# An antibody Fv against a bacterial heme-binding protein

The binder covered a surface of a bacterial heme-binding protein where two helical stretches, a strand and adjoining loops mix charged side chains with hydrophobic patches. Every structure and outcome described here came from a model's prediction, not from an experiment.

Target sequence: MKTKQVITLDDAKRVAAAARAEAAGNHWDVVIAIVDEGGHLKYFEREDAMIGSIEVAIAKAKSALLFRRPSKLWEDKVVAGNSGCLSMPGVLATEGGLPLIIGDDVVGAIGVSGVKSSEDGQVAAAGAKAL

Starting design: VH: QVQLQQSGPGLVKPSGTLSLTCAVSGAKHFPFSHWSWVRQSPGRGLEWIGGIYIDIDKNYSPSLKSRVTMSVDQPKNQFSLHLTSVTAADTAVYYCARGLMFKSYWGQGTLVTVSS VL: DIQLTQSPSSLSVSVGDRVTITCRASQAIDKRLAWYQQKPGKAPKLLLYAASLAQSGVPSRFSGSGSGTDFTLTISSLQPEDFATYYCQHISGDRFFGGGTKVEIK

The two are predicted to dock like this:
Amino acid sequence: MKTKQVITLDDAKRVAAAARAEAAGNHWDVVIAIVDEGGHLKYFEREDAMIGSIEVAIAKAKSALLFRRPSKLWEDKVVAGNSGCLSMPGVLATEGGLPLIIGDDVVGAIGVSGVKSSEDGQVAAAGAKAL
Amino acid sequence: QVQLQQSGPGLVKPSGTLSLTCAVSGAKHFPFSHWSWVRQSPGRGLEWIGGIYIDIDKNYSPSLKSRVTMSVDQPKNQFSLHLTSVTAADTAVYYCARGLMFKSYWGQGTLVTVSS
Amino acid sequence: DIQLTQSPSSLSVSVGDRVTITCRASQAIDKRLAWYQQKPGKAPKLLLYAASLAQSGVPSRFSGSGSGTDFTLTISSLQPEDFATYYCQHISGDRFFGGGTKVEIK
């Protein structure tokens, strides 16, 4: 059997705090969701972001974990006219989902929703950097 | 740490094929990154040649797409560039690059001269 | 294709100066822009991602702003090690670079 690192709640809190700080500094209301290495919700917060952003943020995180890549990849493919990826289970083709990476290992993912997709991505990036 | 080591001939004859290889060490998530080739002609700026997300997407610069191919040898952890029908205008320093989120890893650069 | 126009193409400046470099996209790219620093004979180094997010180890004097089409890289107080060429890059499926801005000693 192999040993692997797993994200802790304290790790998730640190990531979320950095993401929240980036959103607050821009006066953005967002949902921040973090999933563990199995794709299960580890951390969630929402101030005054619209309720439609709840499931979107979670789905962005799950997509980034499932495919071990930013959800932005799928948005870029759709914008380029290649929409076939939308039929793949678990794809969320909107920027704002990022893998959480230690060394070469994906240990979880963050998802952010509430503003423009590139702004969601900026918030998610600020959080992921803090890991 | 991820390290990118470039190899390939530094001199190519006109109308020949420029072939470069980027060997990657320290990375076990090879297909999860964006891999790209970038070149820089003497005294000029950076020019994106193309890039790949393995098994998902390949994008080539429109001005080069008819002459460029990129490939991955996963067992060897290598990323290759092939540019056909080269001219003196293709003389440049060629870089391979790996983007993983906000991290950017670059090879050392390879000067390729196209000369008869 | 999205074209990036950097200005100025070169700057002659002194240590301690505030440096401002602009990058204009031919169409809206929102926050999808990176900034790079390149010293002679070296590979480019990523400074900023998502228009404004600094990489680890990038000094706080480097900052970025902008969204949509107009972007700015600012060095608040230029240091000797900051003399280099700076490039913006659109980060999408296509990853075109701007023409570069050479920052050199006055």
């Amino acid at each position: 059997m192999k040993t692997k690192q797993v994200i802790t709640l304290d790790d998730a809190k640190r990531v979320a705090a950095a993401a929240r700080a980036e959103a607050a500094g821009n006066h953005w209301d967002v949902v921040i969701a973090i999933v563990d290495e199995g794709g299960h919700l580890k951390y969630f917060e929402r101030e005054d972001a619209m309720i439609g952003s709840i499931e979107v943020a979670i789905a962005k995180a799950k997509s980034a974990l499932l495919f071990r890549r930013p959800s932005k990849l799928w948005e870029d493919k759709v914008v380029a006219g290649n929409s076939g990826c939308l039929s793949m289970p678990g794809v969320l083709a909107t920027e704002g989902g990022l893998p959480l990476i230690i060394g070469d290992d994906v240990v979880g993912a963050i998802g952010v929703s509430g503003v423009k997709s590139s702004e969601d991505g900026q918030v998610a990036a600020a959080g992921a950097k803090a890991l | 740490q991820v390290q990118l080591q470039q190899s390939g001939p530094g001199l190519v004859k006109p109308s020949g094929t420029l072939s470069l290889t980027c060997a990657v060490s320290g990375a076990k998530h090879f297909p999860f990154s964006h891999w790209s080739w970038v070149r820089q002609s003497p005294g000029r700026g950076l020019e994106w040649i193309g890039g790949i997300y393995i098994d998902i997407d390949k994008n080539y610069s429109p001005s080069l797409k008819s002459r460029v191919t990129m490939s991955v040898d996963q067992p060897k952890n290598q990323f290759s560039l092939h540019l056909t029908s080269v001219t003196a205008a293709d003389t440049a320093v060629y870089y391979c690059a790996r983007g993983l989120m906000f991290k950017s890893y670059w090879g050392q650069g390879t000067l390729v001269t196209v000369s008869s | 294709d999205i074209q990036l126009t950097q200005s100025p193409s070169s700057l002659s400046v002194s240590v301690g100066d505030r440096v401002t470099i602009t990058c204009r996209a031919s169409q809206a790219i929102d926050k999808r822009l990176a900034w790079y620093q390149q010293k002679p004979g070296k590979a480019p180094k990523l400074l900023l991602y998502a228009a404004s997010l600094a990489q680890s180890g990038v000094p706080s004097r480097f900052s970025g702003s902008g969204s949509g089409t107009d972007f700015t890289l600012t060095i608040s107080s230029l240091q000797p090690e900051d003399f280099a060429t700076y490039y913006c890059q659109h980060i999408s499926g296509d990853r075109f670079f701007g023409g570069g801005t050479k920052v050199e000693i006055k």

Binder residues carry H: (heavy chain) or L: (light chain) and are numbered sequentially along each chain; unprefixed residues belong to the target. Each variant was built on, and compared with, the best design so far, called the incumbent.

## Lys77 and the strand

Were the binder to take on H:D57W, the predicted result would be a large loss of binding. H:Asp57, in CDR-H2, had lain against Lys77 and formed a salt bridge with it. Tryptophan is bulky and cannot supply that charge, although the variant could not be placed reliably enough to show what it did instead.

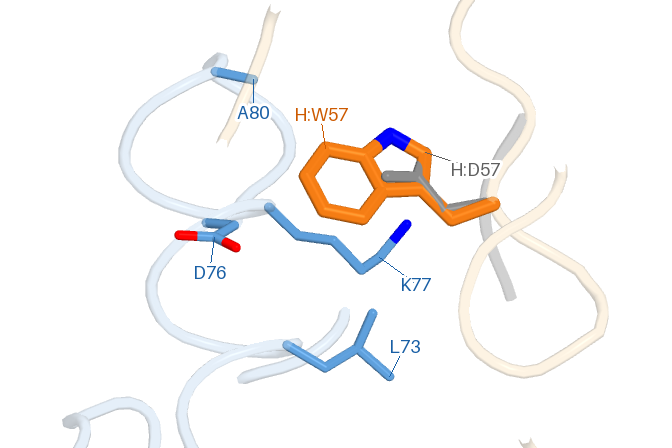
Close-up of H:D57W overlaid on the earlier pose near Leu73, Asp76 and Lys77, with the old side chain gray, the new one orange and target residues blue. Throughout, dashed lines are the polar contacts of just the one model drawn; only those that persist from model to model count as bonds in the text.

With H:F32A/M101Q, predicted binding went up, and this variant became the incumbent. In CDR-H1, H:Phe32 had rested on Arg68, whereas alanine only grazed Arg68, Arg69 and Ile101. In CDR-H3, H:Met101 had covered Leu98 and Pro99; glutamine instead hydrogen-bonded to the Pro99 backbone and lay against Ile101. An amide may suit this exposed backbone, but neither replacement was tested alone.

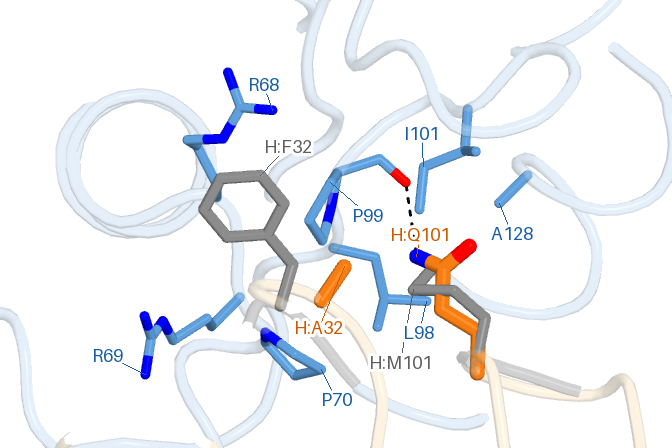
H:F32A/M101Q with Arg68, Arg69, Leu98, Pro99 and Ile101.

## The helix bearing Lys72 and Leu73

Modelled binding after L:R32Y was reduced. L:Arg32, in CDR-L1, had formed salt bridges with Glu75 and Glu95, hydrogen-bonded to Ser117 and contacted Ser118 and Lys72, despite the latter's like charge. Tyrosine still touched Lys72 and hydrogen-bonded to Glu95, but the salt bridges vanished, as did the bond from the L:Ile91 backbone to Lys72. New hydrogen bonds from L:Asp30 and L:Ser92 apparently did not compensate.

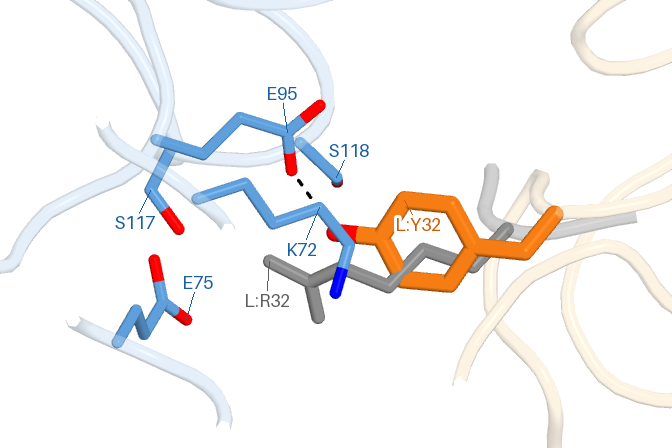
L:R32Y with Lys72, Glu75, Glu95, Ser117 and Ser118.

Adopting H:D57S/L100F was predicted to cost a great deal of binding. Serine made no lasting contact in place of the Lys77 salt bridge, while phenylalanine in CDR-H3 met Ile101, as H:Leu100 had. Elsewhere, H:Lys28 lost its backbone bond to Asp104, and H:Gln101 left Ile101. The missing charge was a plausible cause, but the larger ring could also have contributed.

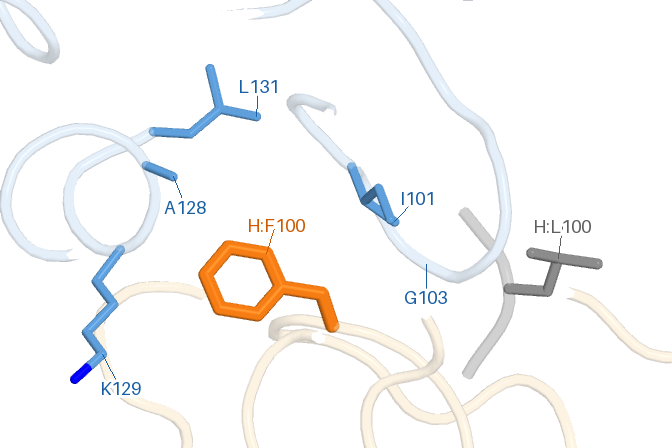
H:L100F near Ile101, Ala128 and Lys129, with the old binder overlaid on the new pose.

With H:Y53T, computed binding went down. The H:Tyr53 ring in CDR-H2 had rested on Leu73, which threonine scarcely reached. H:Ala32 gained contact with Arg69, but a salt bridge between H:Arg98 and Asp104 was lost. The short side chain probably covered too little of the leucine.

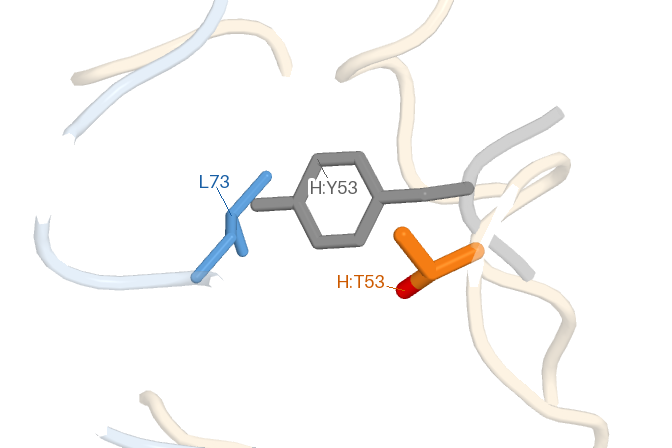
H:Y53T beside Leu73.

## Arg69 and the neighbouring helix

Predicted binding after H:P31L was improved, and the replacement was carried forward. In the incumbent, H:Pro31 of CDR-H1 had lain against Arg68; leucine lay against Arg69 and hydrogen-bonded to it through its backbone. H:Tyr53 also gained contact with Arg69, and H:Asp57 with Leu73. Removing the proline ring may have let the heavy-chain loops settle more closely around the arginine.

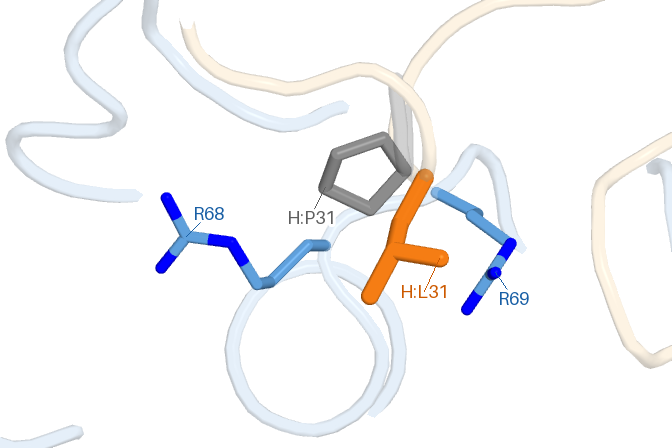
H:P31L with Arg68 and Arg69.

Were H:D57L introduced, the expected result would be a large drop in binding. Aspartate had contacted Leu73 and paired with Lys77. With leucine the binder docked differently, placing this position against Ala125 and Lys129. A similarly sized side chain without the charge thus seemed unable to hold the original pose.

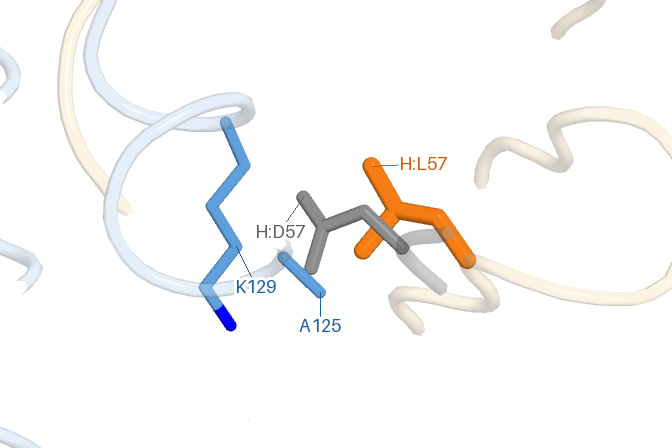
H:D57L near Ala125 and Lys129, with the old binder overlaid on the new pose.

With L:R32K, modelled binding fell sharply. No dependable pose emerged to replace the one in which arginine engaged Glu75, Glu95 and Ser117. Since lysine retains the positive charge, the site probably also required the reach and multiple hydrogen-bond donors of the guanidinium group.

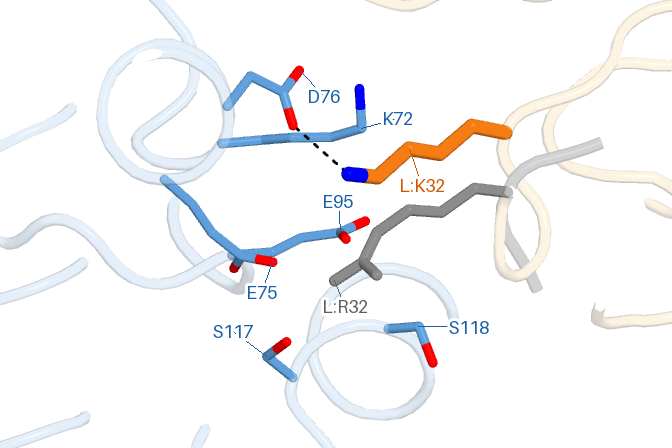
L:R32K with Lys72, Glu75, Glu95 and Ser117.

Computed binding after H:I56L was greatly reduced. H:Ile56, in CDR-H2, had nestled against Arg69, Leu73 and Trp74, with a backbone hydrogen bond to Lys77. Leucine kept only the Arg69 and Leu73 contacts. H:Ile54 lost its backbone bond to Arg69, and H:Asp57 no longer lay against Leu73 or Lys77, suggesting that the altered branching disturbed the loop's fit.

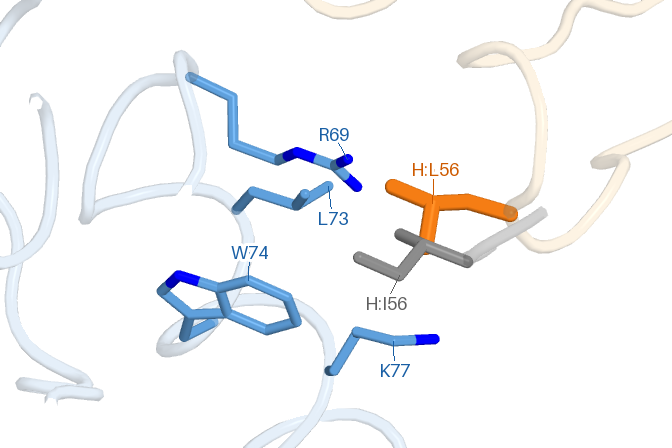
H:I56L with Arg69, Leu73, Trp74 and Lys77.

Taking on H:Y53R was predicted to weaken binding severely. Tyrosine had by then covered both Arg69 and Leu73, whereas the arginine variant had no reliable placement. Repulsion from Arg69 and Lys77 was possible, and the loss of the ring's broad surface would account for both this result and that of threonine.

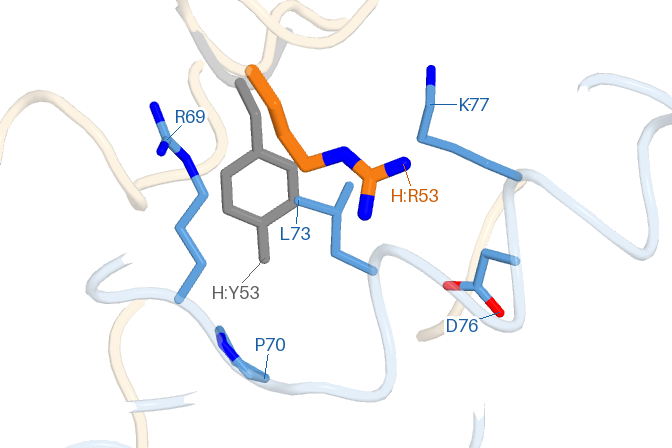
H:Y53R overlaid on the earlier pose near Arg69, Pro70, Leu73 and Lys77.

## From Ser118 across to the heavy-chain contacts

With L:K31N, predicted binding rose, giving a new incumbent. L:Lys31, in CDR-L1, had touched Ser118, bonded to it through its own backbone and hydrogen-bonded to Gln122. Asparagine kept the Ser118 contact and Gln122 bond, and bonded to the Ser118 backbone. L:Asp30 gained contact with Ser118, while L:Leu53 left Ala126 and L:Ser92 lost its bond to Asp76. A compact amide may fit here better, though these mixed changes did not clearly explain the gain.

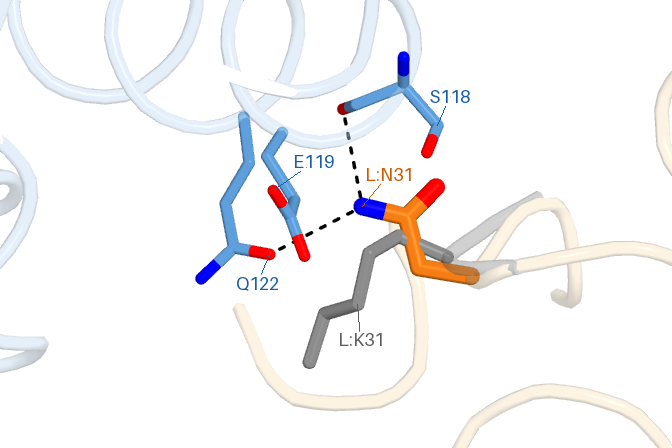
L:K31N with Ser118, Glu119 and Gln122.

Modelled binding after H:K28S/I56G was lower. In CDR-H1, serine kept the backbone bond to Asp104 but lost lysine's packing there and its salt bridge with Asp105. Glycine retained none of the isoleucine's contacts, and H:Leu31 and H:Ile54 lost their backbone bonds to Arg69, although H:Asp55 gained a salt bridge with Lys77. Either replacement could have been responsible, and the contacts left it unclear why the loss was milder than with H:I56L.

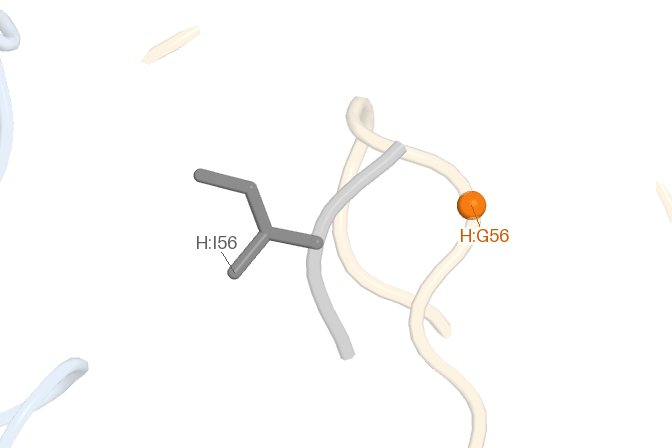
H:I56G, with the old binder overlaid on the new pose and no target residue close enough to be drawn.

Were the binder to carry H:L100V/L:R32T, the predicted result would be a large loss of binding. Valine only brushed Ile101, on which leucine had rested. Threonine hardly reached Lys72 and made none of arginine's polar contacts, and L:Ile91 lost its bond to Lys72. A new salt bridge from L:Asp30 to Lys116 did not appear to offset this. Both side chains may have been too short, but their effects were not separated.

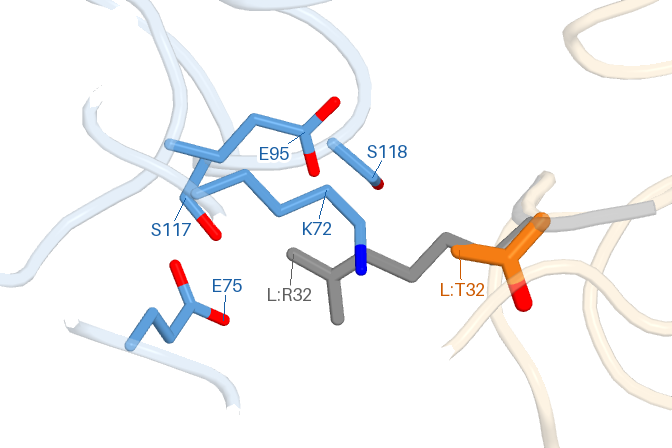
L:R32T with Lys72, Glu75, Glu95 and Ser117.

With H:D57Q, computed binding dropped steeply. Glutamine made no persistent contact where aspartate had engaged Leu73 and Lys77. CDR-H3 also loosened, with H:Gln101 leaving Ile101 and H:Phe102 leaving Leu98 and Ala125. As with the other neutral residues tried here, the absent carboxylate was the likeliest explanation.

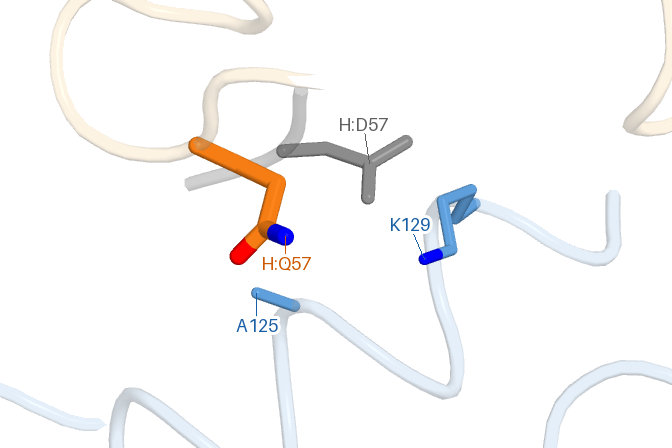
H:D57Q near Ala125 and Lys129, with the old binder overlaid on the new pose.

## The whole interface

The best design combined H:P31L/F32A/M101Q with L:K31N. It was predicted to bind far better than the starting design, and its interface was modelled with confidence.

Final design: VH: QVQLQQSGPGLVKPSGTLSLTCAVSGAKHFLASHWSWVRQSPGRGLEWIGGIYIDIDKNYSPSLKSRVTMSVDQPKNQFSLHLTSVTAADTAVYYCARGLQFKSYWGQGTLVTVSS VL: DIQLTQSPSSLSVSVGDRVTITCRASQAIDNRLAWYQQKPGKAPKLLLYAASLAQSGVPSRFSGSGSGTDFTLTISSLQPEDFATYYCQHISGDRFFGGGTKVEIK

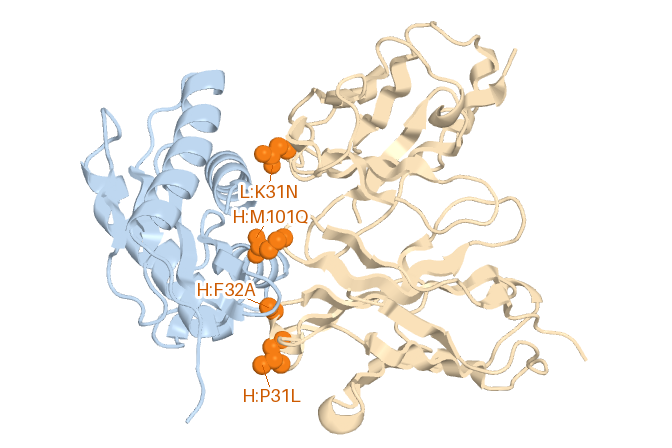
The final complex, with the target pale blue, the binder pale orange and side chains that differ from the start as orange spheres.

The predictions favored two charged anchors: H:Asp57 opposite Lys77, and L:Arg32 between Glu75 and Glu95. Around Arg69, Leu73 and Trp74, they favored the ring of H:Tyr53, the branched shape of H:Ile56 and leucine over proline at H:31. A small amide at L:31 suited Ser118 and Gln122, while H:Ala32 and H:Gln101 were supported only as a pair. H:Lys28 at Asp104 and Asp105, and H:Leu100 on Ile101, were retained but never varied alone.

The changes to avoid, according to the predictions, were neutral residues at H:57, short or cationic ones at H:53, and even the conservative replacements L:R32K and H:I56L.